Side-chain requirements for a minibinder against an archaeal cysteinyl-tRNA synthetase DALR domain protein

The site on this archaeal cysteinyl-tRNA synthetase class Ia DALR domain-containing protein poses a mixed chemical problem: its helices expose leucines and isoleucines between glutamates and lysines. A binder must cover the nonpolar surface while accommodating the charges. All structures and binding effects here are model predictions, and experiments might show otherwise.

Target sequence: MDFSFEAMEEAKSAVARVYNFLAEAERIPAEVNPADPEFPQFLAKEKERFHAELQDDFNTPGGLAVIQEIISEAYRRNDPGAMRQAAQVVRELGRPLGLFQGEGAPTELGKLSEELLDLVVELRTILRKKKNFALADMIREKLGKLGVELRDGPEGTRWVLRT

Starting binder: DEEEEDDRIKKILKKIAARLRKAFRNSGSFSKDDKEILKKLKELVFEIRFALIDYLIEEKKKQ

In silico complex, binder last:
């Protein structure tokens, strides 16, 4: 099995992109439904495509490509319910690949980090409401230096880890 | 309500401090990489806390 440096960097980037998606999407409550009621059918068809790829001589590159397509479609729809359901499926499909199971199972430090980041984002939201933009920008800047990117949206602000 | 929002800020700061203190008490079993992450989280929290304490003191002077 020969790995080029370029192939290894591409694989690292693809896996990192999936983990970044999961970190963002799993913050969305599971009760939020997709806007398109046919989105679960899309996911079911992609699951079948994934299994067909693995049945074809355990085609892992093909399986990963299906996972990336699920993520791309979830982002294209810009729909929290779709993103949340897609995250569930990505976790499920990653299992036979031995991928996407870690990091989503929080350690004690991981739980603390998520709690602290959620609280810091709440502080920033309050400061923006009070029009203290200087302190709010300071918080965003410091989070950015730690590799934490903020995503402002109609449902409020969320944080994700930068790849 | 300005006073209610300032009380929320104080409560959140207390929660952050309590969680961070607990993590440091339990950090003896953390890996080297995890200890470094915890240290960076502590530094972030302290910088934010200092800035917010200054803000809250200035808001009190206006009352």
């Amino acid at each position: 099995m020969d790995f080029s440096f370029e192939a290894m960097e591409e694989a690292k980037s693809a896996v990192a992109r999936v983990y970044n998606f999961l970190a963002e999407a799993e913050r969305i409550p599971a009760e939020v439904n997709p806007a398109d009621p046919e989105f679960p059918q899309f996911l079911a068809k992609e699951k079948e495509r994934f299994h067909a790829e693995l049945q074809d001589d355990f085609n892992t590159p093909g399986g990963l490509a299906v996972i990336q397509e699920i993520i791309s479609e979830a982002y294209r729809r810009n729909d929290p319910g779709a993103m949340r359901q897609a995250a569930q499926v990505v976790r499920e499909l990653g299992r036979p690949l031995g991928l996407f199971q870690g990091e989503g199972a929080p350690t004690e430090l991981g739980k603390l980090s998520e709690e602290l980041l959620d609280l810091v984002v709440e502080l920033r939201t309050i400061l923006r409401k009070k029009k203290n933009f200087a302190l709010a920008d300071m918080i965003r800047e410091k989070l950015g230096k730690l590799g934490v990117e903020l995503r402002d949206g109609p449902e409020g602000t969320r944080w994700v880890l930068r790849t | 309500d300005e006073e209610e929002e300032d009380d929320r800020i104080k409560k959140i700061l207390k929660k952050i401090a309590a969680r961070l203190r607990k993590a440091f008490r339990n950090s003896g079993s953390f890996s080297k990489d995890d200890k470094e992450i915890l240290k960076k989280l502590k530094e972030l929290v302290f910088e934010i806390r200092f800035a917010l304490i200054d803000y809250l003191i200035e808001e009190k002077k206006k009352q």

The binder presents two helices joined by a loop. Residues numbered up to 63 are the binder's, and those above 100 are the target's. Each mutant is compared with the parent sequence, the best design up to that point.

Mutant 1. Changing isoleucine 12 to threonine in the first helix is predicted to weaken binding. Ile12 lies against target Leu119, Glu122 and Leu123, whereas threonine reaches only the leucines. The smaller, polar side chain probably covers this patch less well.

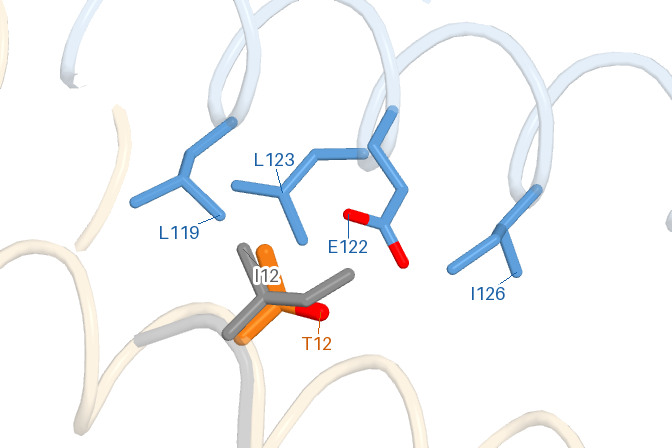
Isoleucine 12 to threonine near target Leu119, Glu122 and Leu123, with the old side chain gray, the new one orange and target residues blue. Only one of the repeated predictions is pictured each time, with dashes for its possible hydrogen bonds; only those that persist from model to model count as bonds in the text.

Mutant 2. The combination of arginine 8 to tyrosine, lysine 15 to histidine and isoleucine 48 to methionine scores far below the parent sequence. There, Arg8 pairs with target Glu122, Lys15 rests on Leu119, and Ile48 covers Val120 and Ile139. The mutant cannot be placed reliably, and the cause is unresolved.

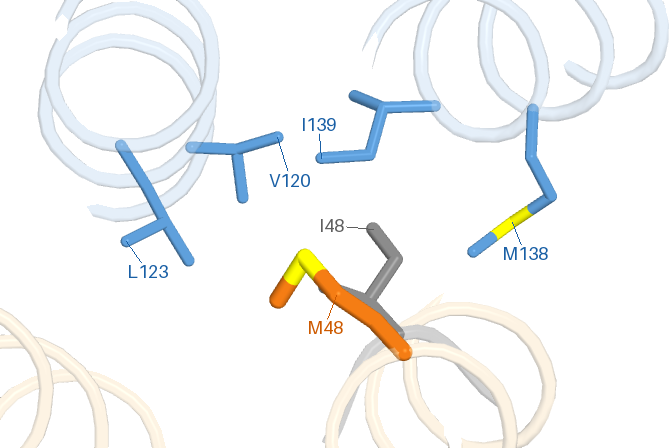
Isoleucine 48 to methionine near target Val120 and Ile139.

Mutant 3. Together, isoleucine 9 to valine, isoleucine 12 to methionine and leucine 38 to methionine are strongly disfavored by the calculation. The original residues cover target Leu123 and Ile126, Leu119 through Leu123, and Leu109, respectively. The new binding geometry is uncertain, but all three replacements are nonpolar, suggesting that shape also matters.

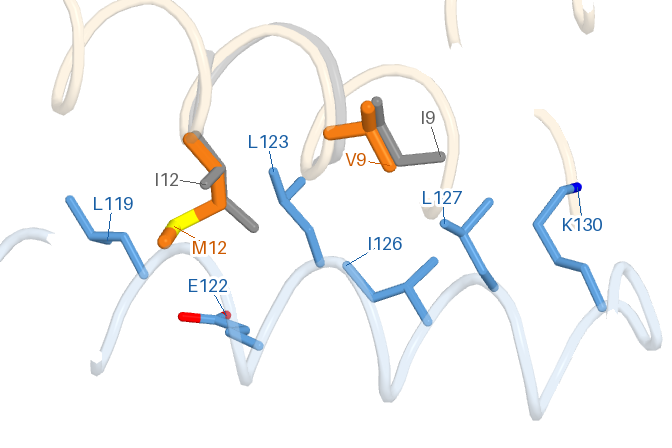
Isoleucine 9 to valine and isoleucine 12 to methionine, overlaid on the parent's pose near target Leu119, Leu123 and Ile126.

Mutant 4. Substituting leucine 20 to phenylalanine, glutamate 47 to lysine and leucine 52 to phenylalanine is predicted to diminish binding sharply. Leu20 only grazes the target, Glu47 pairs with target Lys142, and Leu52 meets Leu123 and Leu127. No dependable arrangement emerges; charge repulsion and aromatic crowding are both possible causes.

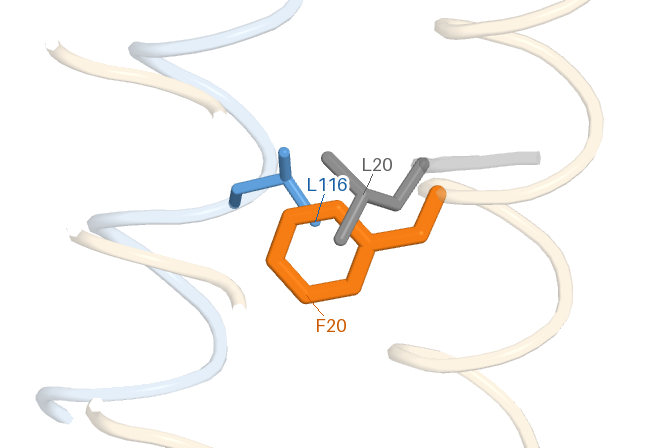
Leucine 20 to phenylalanine beside target Leu116.

Mutant 5. With arginine 8 to tryptophan, leucine 20 to serine and leucine 44 to glutamate, the binder scores far below the parent sequence. Its placement is unclear. It gives up the Arg8 salt bridge and puts a charge where Leu44 meets target Lys142, Leu143 and Leu146, but these effects cannot be separated.

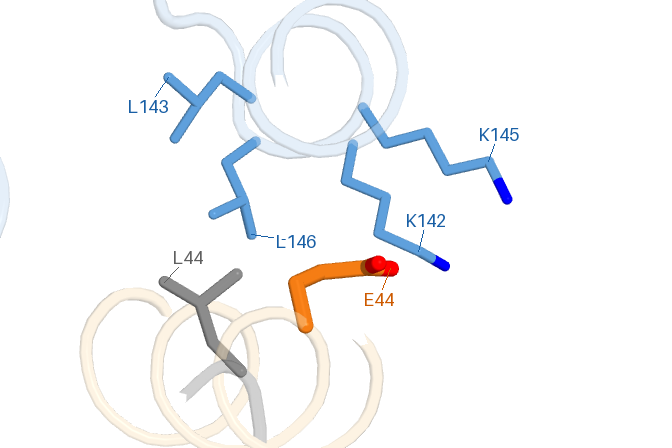
Leucine 44 to glutamate near target Lys142, Leu143 and Leu146.

Mutant 6. Isoleucine 9 to leucine is predicted to be deleterious. Ile9 fits against target Leu123 and Ile126, while the mutant has no reliable orientation. Since the two residues are isomers, branching probably matters here.

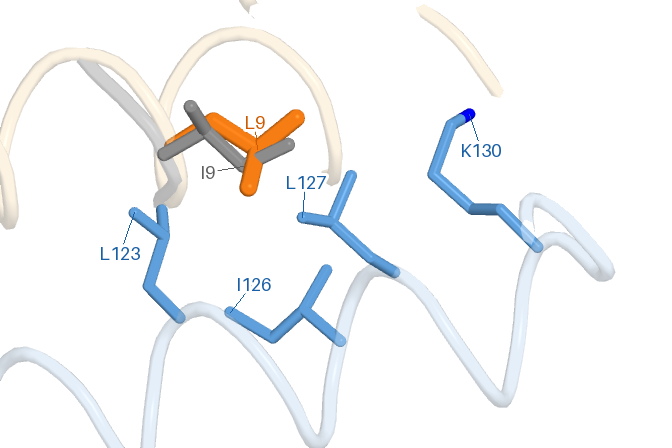
Isoleucine 9 to leucine near target Leu123 and Ile126.

Mutant 7. The calculation strongly disfavors isoleucine 9 to tryptophan. The new contacts are again undetermined, but the indole may be too bulky for the space beside target Leu123 and Ile126.

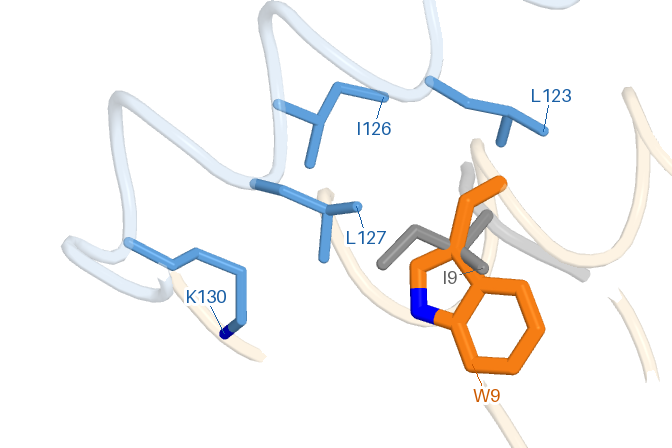
Isoleucine 9 to tryptophan, overlaid on the parent's pose near target Leu123 and Ile126.

Mutant 8. Arginine 19 to isoleucine in the first helix is predicted to strengthen binding greatly. A salt bridge to target Glu115 gives way to packing against Leu112, Glu115 and Leu116. Binder Val45 also reaches Leu116, while Ala23 leaves Leu112. Covering these leucines appears to be worth more than the exposed ion pair. This mutant becomes the parent sequence.

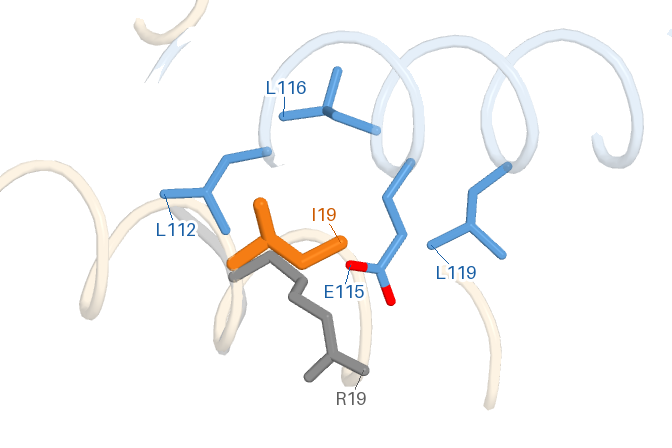
Arginine 19 to isoleucine near target Leu112, Glu115 and Leu116, with the previous binder overlaid on the new pose.

Mutant 9. In the loop, phenylalanine 30 to tyrosine is predicted to be beneficial. The ring stays on target Leu109 and now also meets Glu108, and binder Lys22 gains contact with Leu112. A hydroxyl-bearing ring plausibly suits this boundary between nonpolar and charged surface. The substitution is carried forward.

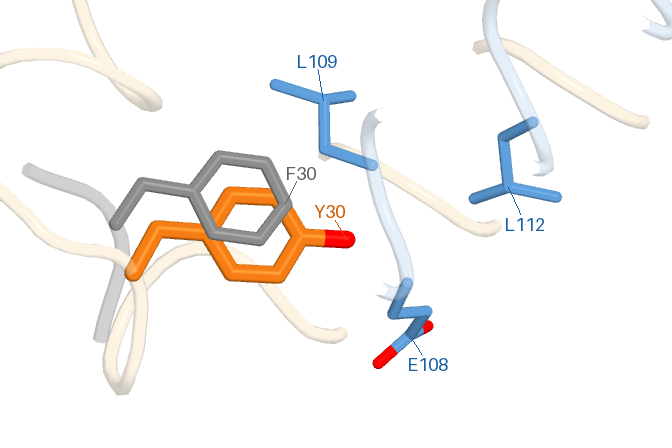
Phenylalanine 30 to tyrosine near target Glu108 and Leu109.

Mutant 10. Leucine 13 to isoleucine scores below the parent sequence. A marginal contact with target Leu123 disappears, as does Tyr30's packing against Glu108. These small changes do not clearly explain the result.

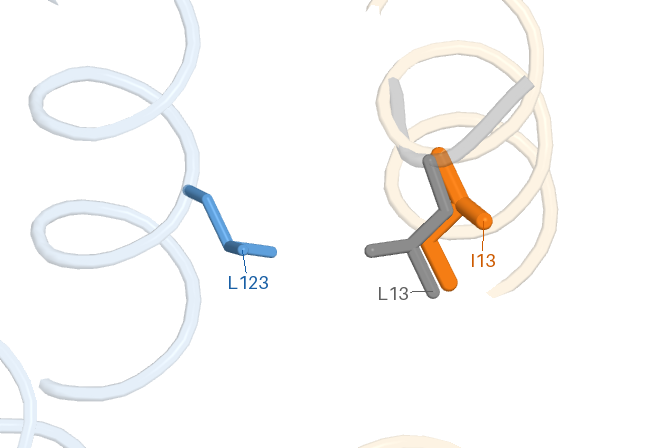
Leucine 13 to isoleucine beside target Leu123.

Mutant 11. Near the amino terminus, glutamate 2 to asparagine is predicted to be neutral. A hydrogen bond replaces the salt bridge to target Lys130, suggesting that charge is dispensable here. The parent sequence is unchanged.

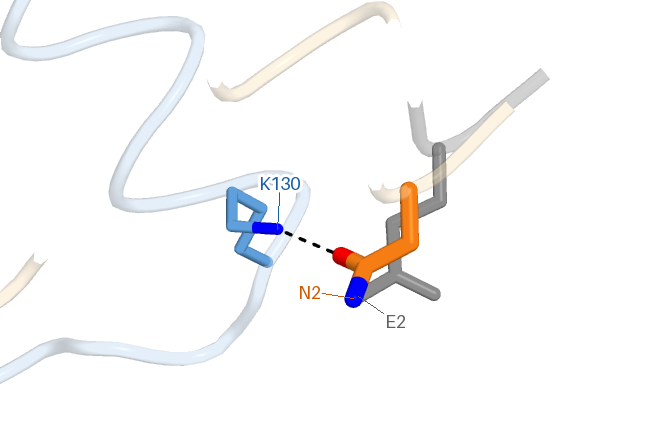
Glutamate 2 to asparagine beside target Lys130.

Mutant 12. Aspartate 6 to asparagine, lysine 15 to arginine and isoleucine 37 to leucine are together predicted to boost binding. Asn6 trades a salt bridge with target Lys130 for a hydrogen bond, Arg15 keeps Leu119 and adds a salt bridge to Glu115, and Leu37 stays on Leu109. Elsewhere, Glu5 gains Ile126, while Glu2 loses Lys130 and Leu44 loses Leu143. Arg15 may usefully restore the charge partner that Arg19 once gave Glu115, although its effect is not isolated. All three enter the parent sequence.

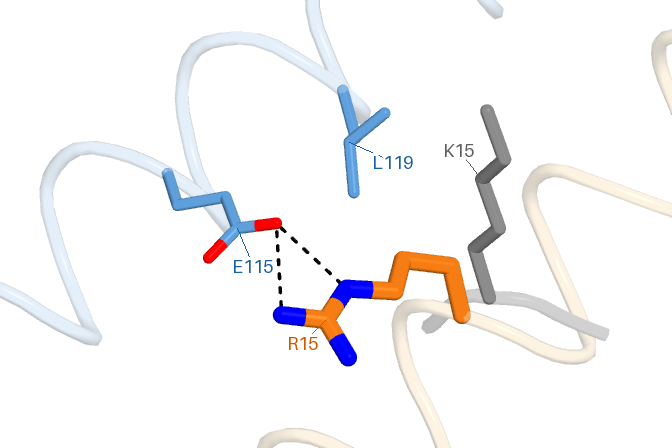
Lysine 15 to arginine near target Glu115 and Leu119.

Mutant 13. Glutamate 36 to arginine, in the second helix, scores about level with the parent sequence. Neither residue makes a lasting target contact, which probably explains why charge reversal is tolerated. It is not retained.

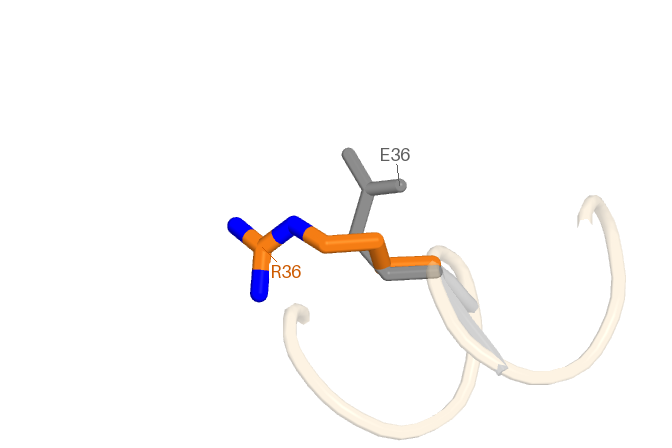
Glutamate 36 to arginine, with no target residue close enough to show.

Mutant 14. Leucine 52 to asparagine is predicted to be strongly deleterious. Leu52 rests on target Leu123 and Leu127, whereas the amide only brushes Leu127 and Leu135. Despite some gains elsewhere, contacts with Glu108 and Leu112 are also lost. A polar group seems poorly suited to this leucine cluster.

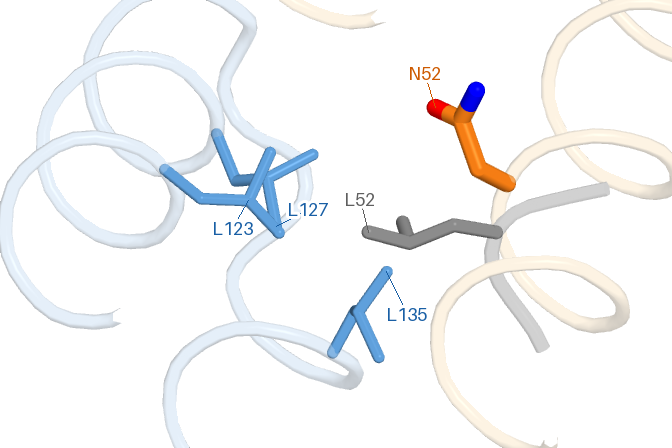
Leucine 52 to asparagine among target Leu123, Leu127 and Leu135.

Mutant 15. Aspartate 34 to tyrosine, in the second helix, is predicted to weaken binding substantially. Asp34 hydrogen-bonds to target Thr107 and touches Leu109. Tyrosine instead packs against Ala105 and Leu109 and hydrogen-bonds to Ser113 and the Leu109 backbone, while binder Asn26 and Tyr30 lose their hydrogen bonds to Glu108. The bulky ring may disturb this end of the interface despite its new contacts.

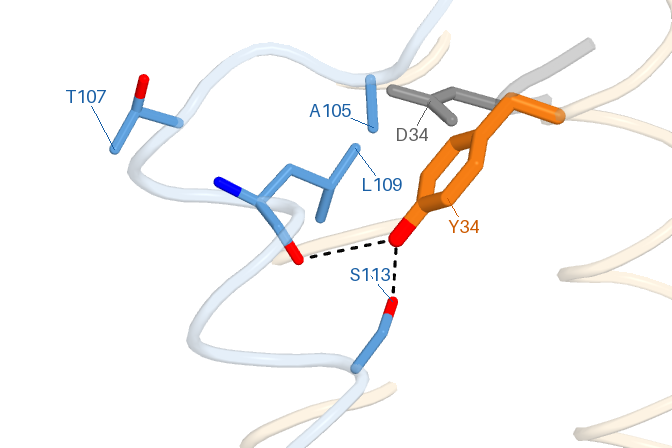
Aspartate 34 to tyrosine near target Ala105, Thr107, Leu109 and Ser113.

Mutant 16. The set of isoleucine 19 to glutamate, aspartate 34 to asparagine and leucine 37 to valine is heavily disfavored by the calculation. Glu19 leaves target Leu112 and brings a like charge close to Glu115. Asn34 and Val37 still touch Leu109, but the Thr107 hydrogen bond and Tyr30's contacts with Glu108 vanish. Repulsion at position 19 is a plausible but unproven contributor.

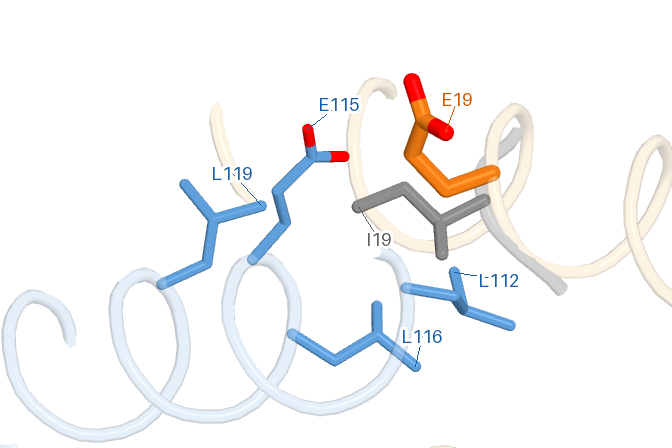
Isoleucine 19 to glutamate near target Leu112, Glu115 and Leu116.

Mutant 17. Isoleucine 16 to threonine, aspartate 34 to glycine and isoleucine 57 to alanine are jointly predicted to be neutral. Thr16 keeps target Leu119 but loses Leu116, Gly34 gives up Thr107 and scarcely reaches Leu109, and position 57 remains outside the interface. Tyr30 also leaves Glu108, and Leu38 leaves Leu109. The contacts do not explain this tolerance, which suggests that the Thr107 and Tyr30 hydrogen bonds are not essential. The parent sequence stands.

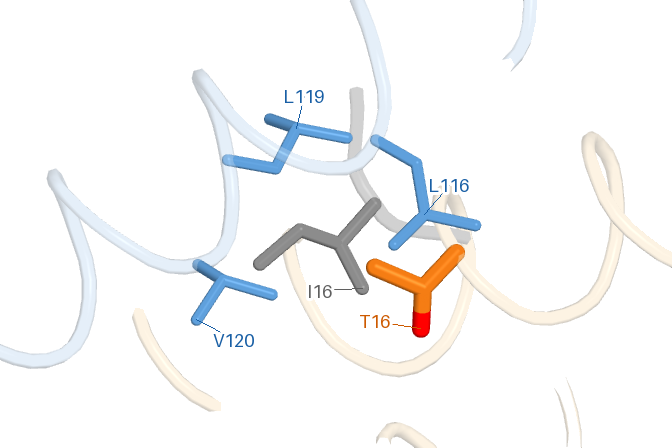
Isoleucine 16 to threonine near target Leu116 and Leu119.

Mutant 18. Combining serine 31 to tyrosine, lysine 40 to leucine and tyrosine 55 to glutamine is predicted to diminish binding greatly. In the parent sequence, Ser31 has no steady partner, Lys40 lies on target Leu146, and Tyr55 spans Leu127, Lys130, Asn132 and Leu135. Losing that ring may matter, but the mutant's geometry is uncertain and no substitution is isolated.

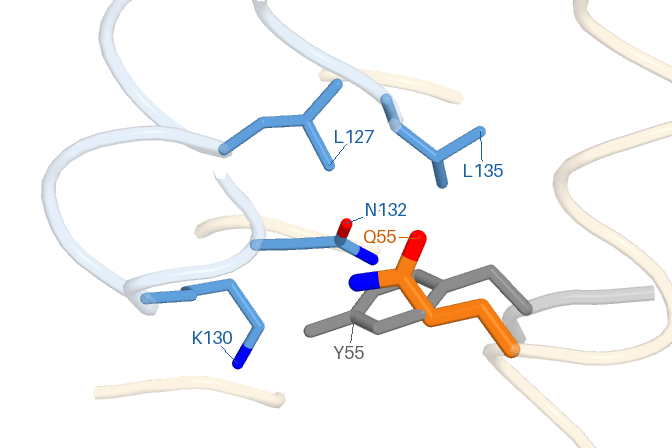
Tyrosine 55 to glutamine, overlaid on the parent's pose near target Leu127, Lys130, Asn132 and Leu135.

The best design overall is mutant 12, which carries Asn6, Arg15, Ile19, Tyr30 and Leu37. It scores far above the starting binder, and its interface is predicted with confidence.

Final binder: DEEEENDRIKKILKRIAAILRKAFRNSGSYSKDDKELLKKLKELVFEIRFALIDYLIEEKKKQ

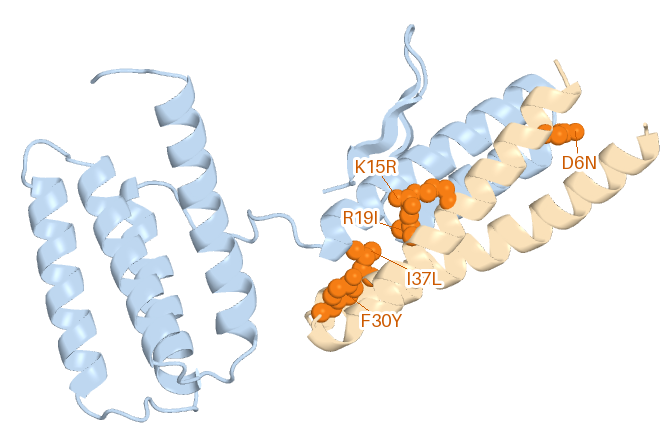
The final complex, with the target pale blue, the binder pale orange and side chains that differ from the start as orange spheres.

The predictions favor well-fitted aliphatic side chains along the target's leucine-rich face: isoleucine at binder positions 9, 12 and 19, and leucine at 52. Tyrosine is preferred to phenylalanine at 30, beside target Glu108 and Leu109. Leu44, Ile48 and Tyr55 extend the modelled interface, and Arg8, Arg15 and Glu47 pair with target Glu122, Glu115 and Lys142, though none of these six is tested alone. Positions 2 and 36 appear permissive. The calculations argue against reshaping Ile9 or Leu13, placing polar residues at 12 or 52, putting a charge at 19, and adding a bulky ring at 34.